User: What is the starting design, and how does it sit on its target?

Target sequence: MRLELYLQETATQAEKHRRLLKSAATRLENGSLSELEQQGVLHSLQVIIENAIGKARHLLKANNQTVPVSAYDVITAATENNILPKDQSSEWAAVIGLRNRIVHDYLNVDFAVIEGLMKEKRYSLVLDFLTKKETA

Starting binder: NELTEEEKEVKKFKKEKRKRMKKASKEGKKLFPGSKEAQKFFLEIVSSIFDSQQLKFLERLLQ

Backbone model:
């Protein structure tokens, strides 16, 4: 089915980004990231957050729910529909805010903030959602 | 057993991606000689661009 192919591809891509982000986090434990590695991390963070919002939208649509315009409202609706855990709402709001900074304020992104997120693995909730198997 | 049209399109994207990744590998070696790490990150970025195109295609099929 078309939704199944979409979800499978989403999970496949998420595992590739998980490997990249894990590798970058390991390098940070032993030193610093080069400028190229920093760009790869920013790219991966943007992509996984955008893909997670997209997955939530399509799961809401598959459940015959209204799909909100804003990413923040999508997360709220997803928690209300048991697509996302309710206790993760604050973390999802934070990662959406991060994505907005990367896309709209790229020149002013403080990579020290990104390094903190990487060291604490605060991107994991995003990857866990993207790789979660969805049942009928 | 014949593939669905969606499965045929996914295979087509994978085939095109493999072709483009071979070209990108040669380009990465030219751009970042002597650094396998830089070559690897370059290829990961290129791969992600094609992966995003595939996901956009699958999203359009959900319409």
């Amino acid at each position: 089915m078309r939704l199944e192919l979409y979800l499978q591809e989403t999970a496949t891509q998420a595992e590739k980004h998980r490997r990249l982000l894990k590798s970058a986090a390991t390098r940070l434990e032993n030193g610093s990231l080069s400028e190229l590695e920093q760009q790869g991390v920013l790219h991966s963070l943007q992509v996984i957050i955008e893909n997670a919002i997209g997955k939530a939208r399509h799961l809401l649509k598959a459940n015959n729910q209204t799909v909100p315009v804003s990413a923040y409202d999508v997360i709220t609706a997803a928690t209300e529909n048991n697509i996302l855990p309710k206790d993760q709402s604050s973390e999802w709001a934070a990662v959406i805010g991060l994505r907005n900074r990367i896309v709209h304020d790229y020149l002013n992104v403080d990579f020290a903030v990104i390094e903190g997120l990487m060291k604490e693995k605060r991107y994991s909730l995003v990857l866990d959602f993207l790789t979660k198997k969805e049942t009928a | 057993n014949e593939l669905t049209e969606e499965e045929k399109e996914v295979k087509k994207f994978k085939k095109e991606k493999r072709k483009r990744m071979k070209k990108a590998s040669k380009e990465g070696k030219k751009l970042f000689p002597g650094s396998k790490e830089a070559q690897k990150f370059f290829l990961e970025i290129v791969s992600s661009i094609f992966d995003s195109q595939q996901l956009k295609f699958l999203e359009r099929l959900l319409q």

Advisor: The target is a HepT family RNase toxin from a type VII toxin-antitoxin system of Marinimicrobium. The design is a helical, 63-residue minibinder with no reliably predicted placement on it. All structures and binding changes here are computed, and none is confirmed by measurement.

User: Would Leu58Trp with Glu59Trp, in the binder's second helix, be worth keeping?

Advisor: No, predicted binding declines. Two bulky aromatics replace an aliphatic and an acidic side chain, but neither design docks reliably, so contacts cannot explain the loss.

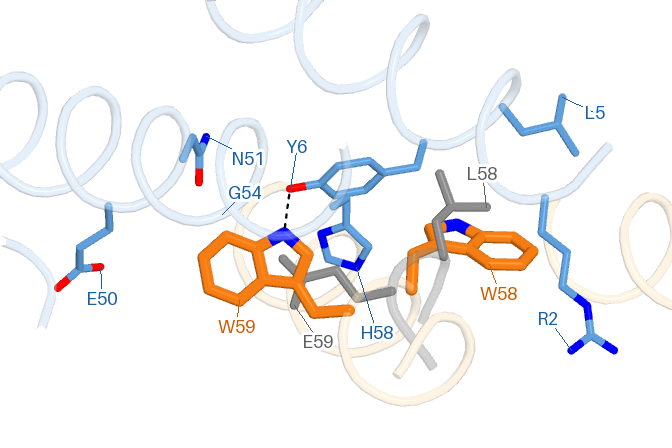
Leu58Trp and Glu59Trp near target Leu5, Tyr6 and His58, with old side chains gray, new ones orange and target residues blue. Throughout, dashed lines are the polar contacts of just the one model drawn; the text follows the consensus of the predictions, so the two can differ.

User: What would you anticipate from Leu62Ala?

Advisor: A predicted decline. Alanine removes most of a hydrophobic side chain near the end of the second helix. The placement remains uncertain, so no particular lost contact can be blamed.

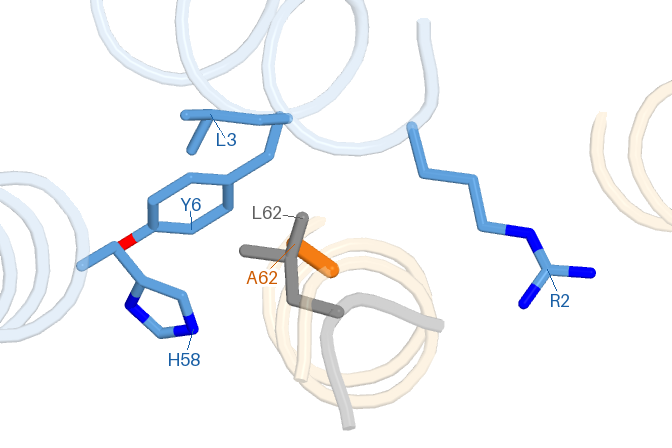
Leu62Ala near target Leu3, Tyr6 and His58.

User: Does Leu55Phe with Glu59Asp leave affinity intact?

Advisor: No, predicted affinity drops. This mutant adds a ring and shortens an acid on the same helix, with no dependable pose to show which matters.

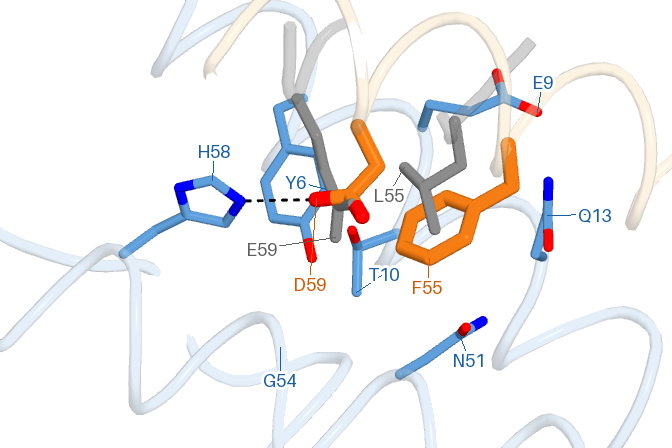
Leu55Phe and Glu59Asp near target Tyr6, Gln13 and His58.

User: Is Leu55Lys worth pursuing?

Advisor: No, it is predicted to bind worse. The position may prefer a hydrophobic side chain to a charged one, though the docking is too uncertain to say why. The starting design remains the running best.

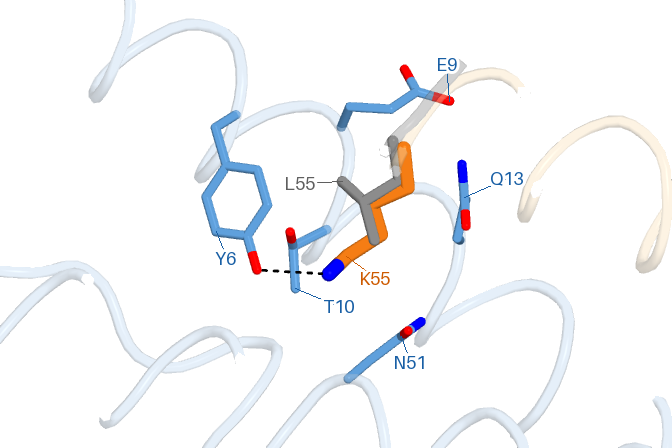
Leu55Lys near target Tyr6, Glu9 and Gln13.

User: True or false: Leu58Met weakens binding.

Advisor: False, predicted binding strengthens. A credible pose emerges, with binder Met58 resting against target Met1, Leu5, Tyr6 and Glu9. Methionine is hydrophobic like leucine but unbranched and more flexible, which may help it fit this patch. This mutant becomes the running best.

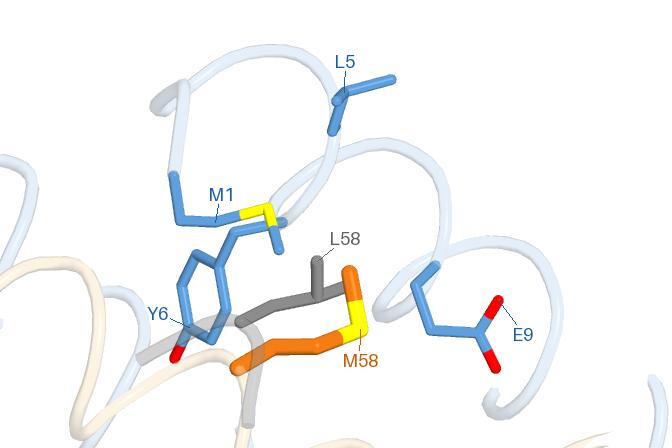
Leu58Met with target Met1, Leu5, Tyr6 and Glu9.

User: Suppose Glu37Ile and Phe42Ile were added. Would the binder be poorer?

Advisor: Yes, poorer in the prediction. In the running best, binder Glu37 forms a salt bridge with target Arg27, despite lying near the target's own Glu37, and binder Phe42 grazes target Leu36. Isoleucine cannot make that bridge, and the pose becomes uncertain, though either edit could be responsible.

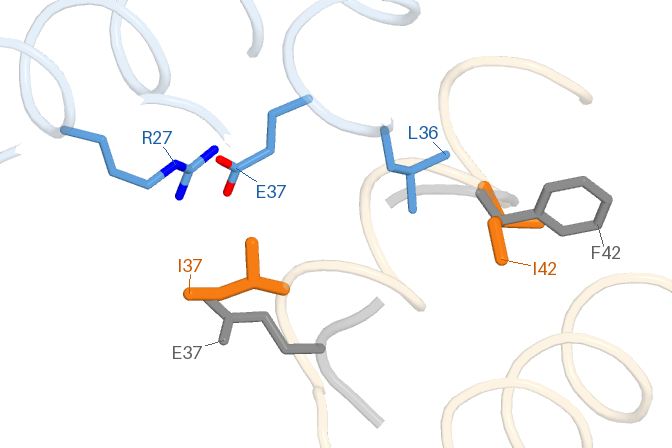
Glu37Ile and Phe42Ile near target Arg27, Leu36 and Glu37.

User: Would Leu55Ile with Glu59Val be worth adopting?

Advisor: No, predicted binding falls sharply. Binder Leu55 lies against target Tyr6, Glu9, Gln13 and Asn51, while binder Glu59 hydrogen-bonds to target Tyr6 and touches target His58. The mutant has no reliable placement. Valine cannot make that hydrogen bond, and both replacements branch close to the backbone, which tends to suit helices less well.

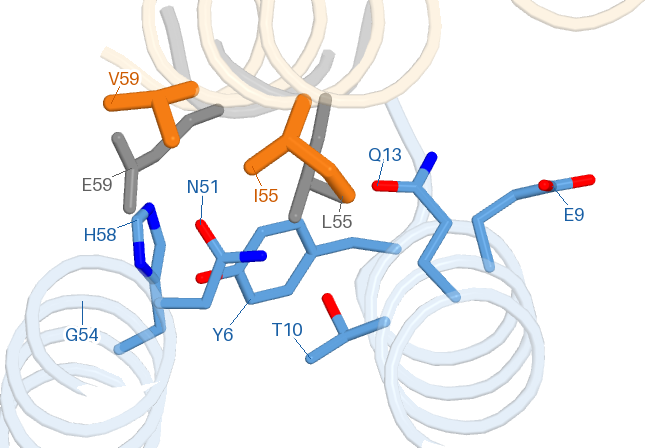
Leu55Ile and Glu59Val near target Tyr6, Gln13 and His58.

User: What do you expect from Glu44Phe with Gln54Leu?

Advisor: A large predicted improvement. Binder Glu44 only brushes target Leu20, whereas Phe44 settles against both His17 and Leu20. Binder Leu54 likewise makes fuller contact with target Glu9 than glutamine does. Burying more nonpolar surface plausibly helps, though the credit cannot be divided.

Elsewhere, binder Glu6 gains a salt bridge to target Arg2, while binder Glu37 loses its bridge to target Arg27. Both edits join Met58 in the running best.

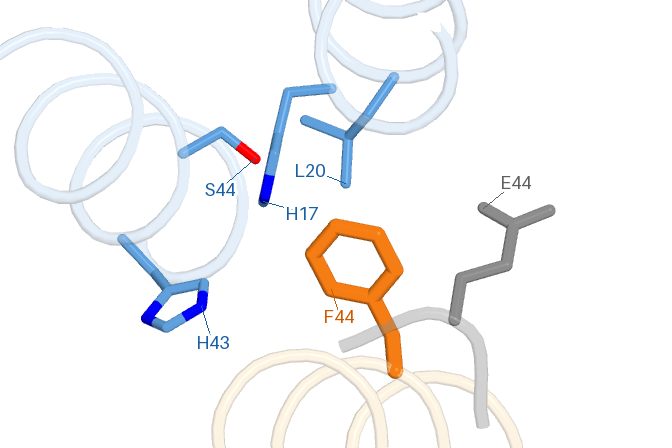
Glu44Phe with target His17, Leu20, His43 and Ser44.

User: Does affinity survive Asp51Val with Glu59Gln?

Advisor: No, computed affinity drops steeply, and the docking becomes unreliable. Binder Asp51 contacts target Gln13 and forms a salt bridge with target Lys16, which valine cannot do. Valine would relieve a like-charge approach to target Glu9, but any benefit is outweighed. Binder Gln59 also gives up the charge of the glutamate that bonds to target Tyr6, so the cause is unresolved.

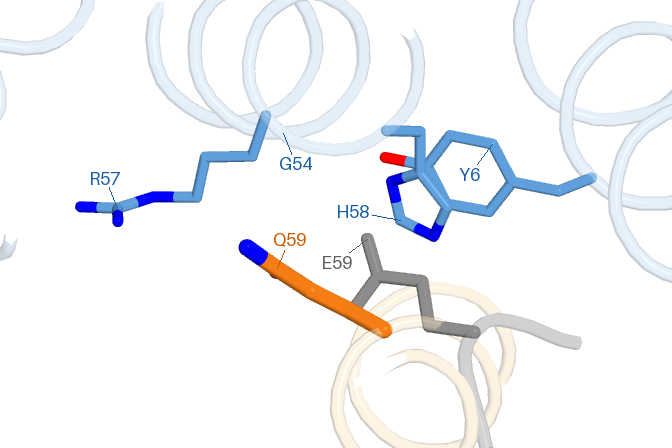
Glu59Gln near target Tyr6, Arg57 and His58.

User: Is the mutant with Glu59Pro and Leu61Glu worth following up?

Advisor: No, it is predicted to bind far worse, with no trustworthy pose. Proline cannot reproduce binder Glu59's bond to target Tyr6, and it tends to disrupt helices. That might also disturb the backbone hydrogen bond between binder Leu61 and target Arg2, though the new charge at 61 could contribute too.

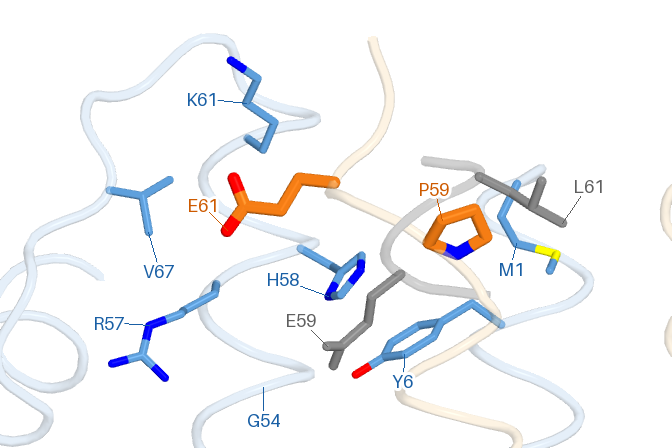
Glu59Pro and Leu61Glu near target Met1, Tyr6, His58 and Lys61.

User: True or false: Glu37Ser with Glu59Asp makes a weaker binder.

Advisor: False; predicted binding barely shifts. Shortening binder residue 37 removes its contact with target Leu36 and its proximity to the like-charged target Glu37, leaving no steady contact. Binder Asp59 loses target Tyr6 but hydrogen-bonds to target His58. These trades may roughly cancel, and the running best stays.

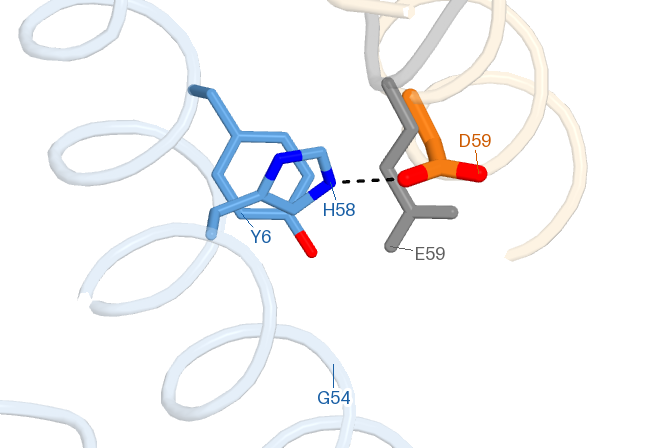
Glu59Asp with target Tyr6, Gly54 and His58.

User: Suppose Glu37Lys and Leu62Ile were present. Would binding suffer?

Advisor: Yes, according to the prediction. Binder Lys37 swaps one repulsion for another, now approaching target Arg27, and loses contact with target Leu36. Binder Ile62 keeps leucine's neighbors, target Arg2, Leu3, Tyr6 and His58. That makes lysine the likelier cause, although isoleucine may fit less well.

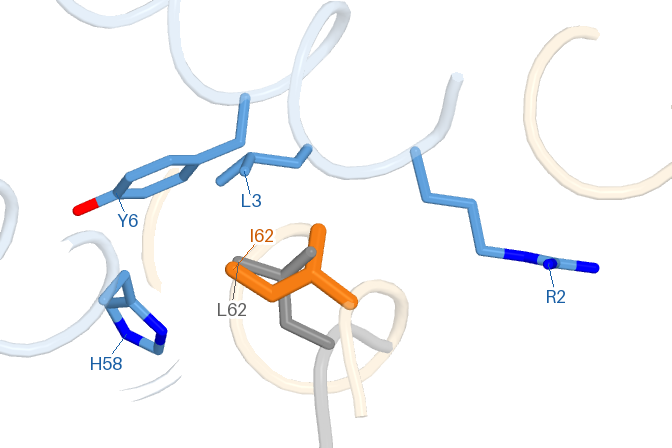
Leu62Ile with target Arg2, Leu3, Tyr6 and His58.

User: Would Ser48Ala with Leu55Arg be worth keeping?

Advisor: No, modelled binding declines greatly and the placement becomes doubtful. Alanine lacks the hydroxyl that lets binder Ser48 hydrogen-bond to target His43. Arginine puts a long, charged group where binder Leu55 nestles against target Tyr6, Glu9 and Gln13. The result echoes Leu55Lys, but either edit could matter.

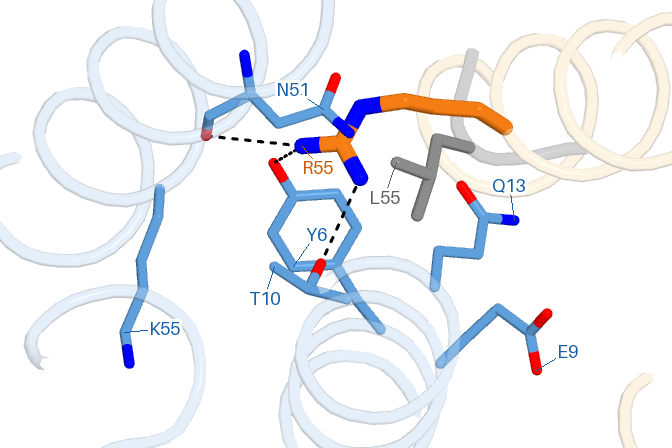
Leu55Arg near target Tyr6, Glu9, Gln13 and Lys55.

User: What outcome would Ile45Asn with Gln63Glu give?

Advisor: A decline in predicted binding. Binder Ile45 leans on target His43, while the polar asparagine finds no lasting partner. At the binder's tip, Glu63 turns a glancing contact with target Lys61 into a salt bridge. An exposed charge pair is often worth little and may not repay the lost hydrophobic contact.

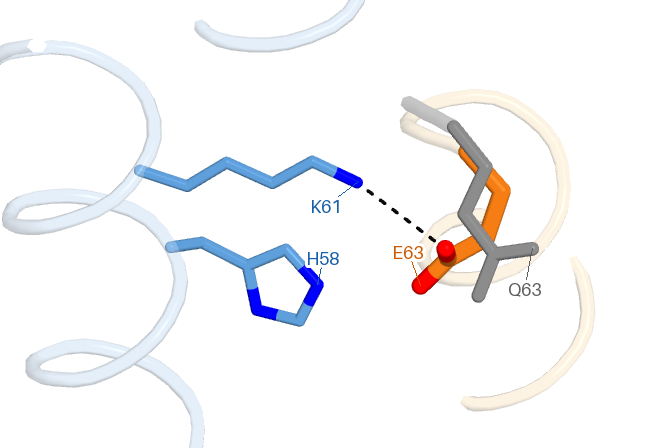
Gln63Glu with target His58 and Lys61.

User: Do Lys12Glu and Lys22Asp leave affinity intact?

Advisor: Yes, predicted affinity is about the same. Both sit in the binder's first helix and make no steady target contact before or after, which probably explains why reversing their charges matters so little. The salt bridge to target Arg2 passes from binder Glu6 to Glu7. Neither edit is kept.

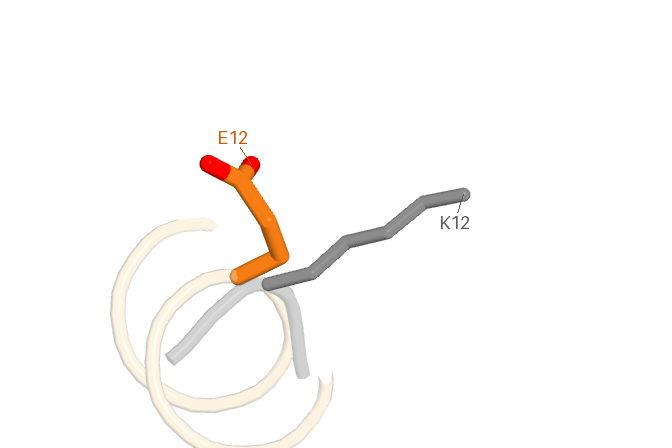
Lys12Glu, with no target residue close enough to be drawn.

User: Is Glu37Ser with Ala38Glu worth pursuing?

Advisor: Yes, it is predicted to bind better. Binder Ser37 replaces a like-charge encounter with hydrogen bonds to target Arg27 and Glu37. Binder Ala38 only skims target Leu36, whereas Glu38 hydrogen-bonds to target Ser34 and lies along Leu36 and Glu37. Binder Phe32 also regains target Leu36, and binder Phe41 meets target Leu20 and Ala24.

Ser37 brings no gain in the earlier mutant with Asp59, so the benefit may depend on Glu38, which is never tried alone. Both edits enter the running best.

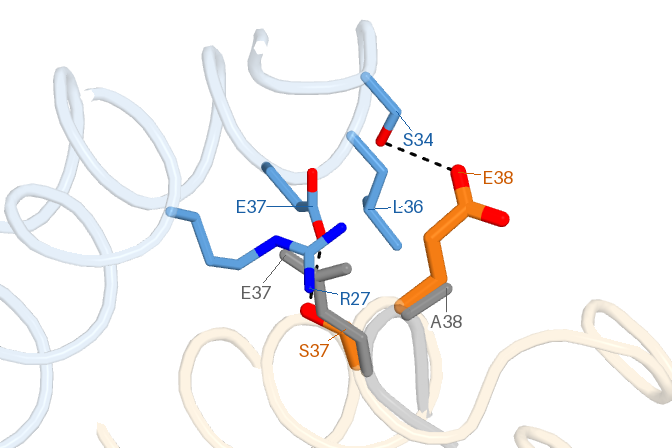
Glu37Ser and Ala38Glu with target Arg27, Ser34, Leu36 and Glu37, the old binder laid onto the new pose.

User: True or false: Glu59Asp on its own weakens this binder.

Advisor: False; computed binding hardly moves. The shorter acid again gives up target Tyr6 and hydrogen-bonds to target His58, suggesting that either partner can serve. The running best keeps Glu59.

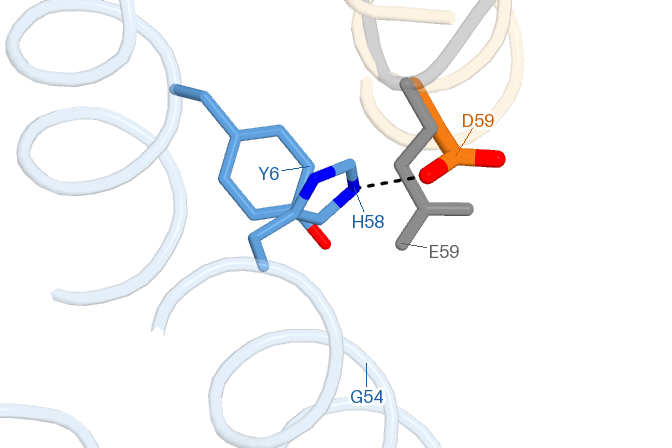
Glu59Asp beside target Tyr6, Gly54 and His58.

User: Which design is best overall?

Advisor: The one carrying Glu37Ser, Ala38Glu, Glu44Phe, Gln54Leu and Leu58Met. It is predicted to bind far better than the start, with a well-defined interface formed mainly by its second helix.

Final binder: NELTEEEKEVKKFKKEKRKRMKKASKEGKKLFPGSKSEQKFFLFIVSSIFDSQLLKFMERLLQ

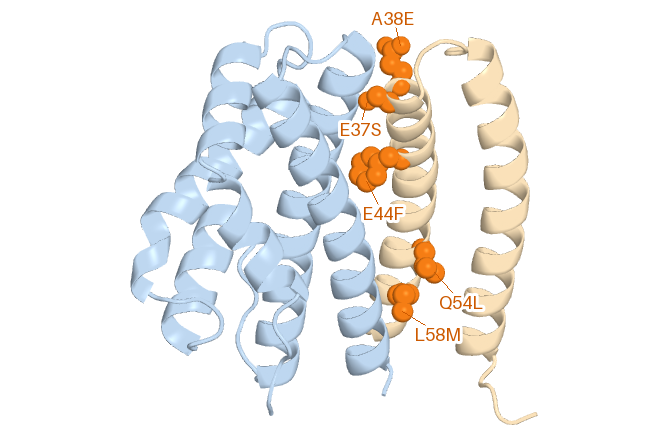
The final complex, with the target pale blue, the binder pale orange and side chains that differ from the start as orange spheres.

User: What does this target want from a binder?

Advisor: The predictions favor two hydrophobic clusters. Binder Leu54, Leu55, Met58 and Leu62 cover the patch around target Leu5, Tyr6 and Glu9. Binder Phe41 and Phe44 flank target Leu20, with Ile45 nearby.

Polar residues complete the fit: binder Ser37 and Glu38 meet target Arg27, Glu37 and Ser34, binder Ser48 bonds to target His43, and binder Asp51 pairs with target Lys16. Binder position 59 accepts either acid, facing target Tyr6 or His58.

The predictions argue against lysine at binder position 55 and alanine at 62. Less certainly, because the edits come in pairs, they disfavor arginine at 55, lysine at 37, asparagine at 45, and removing the acid at 51 or 59. Reversing charges away from the interface offers no predicted gain.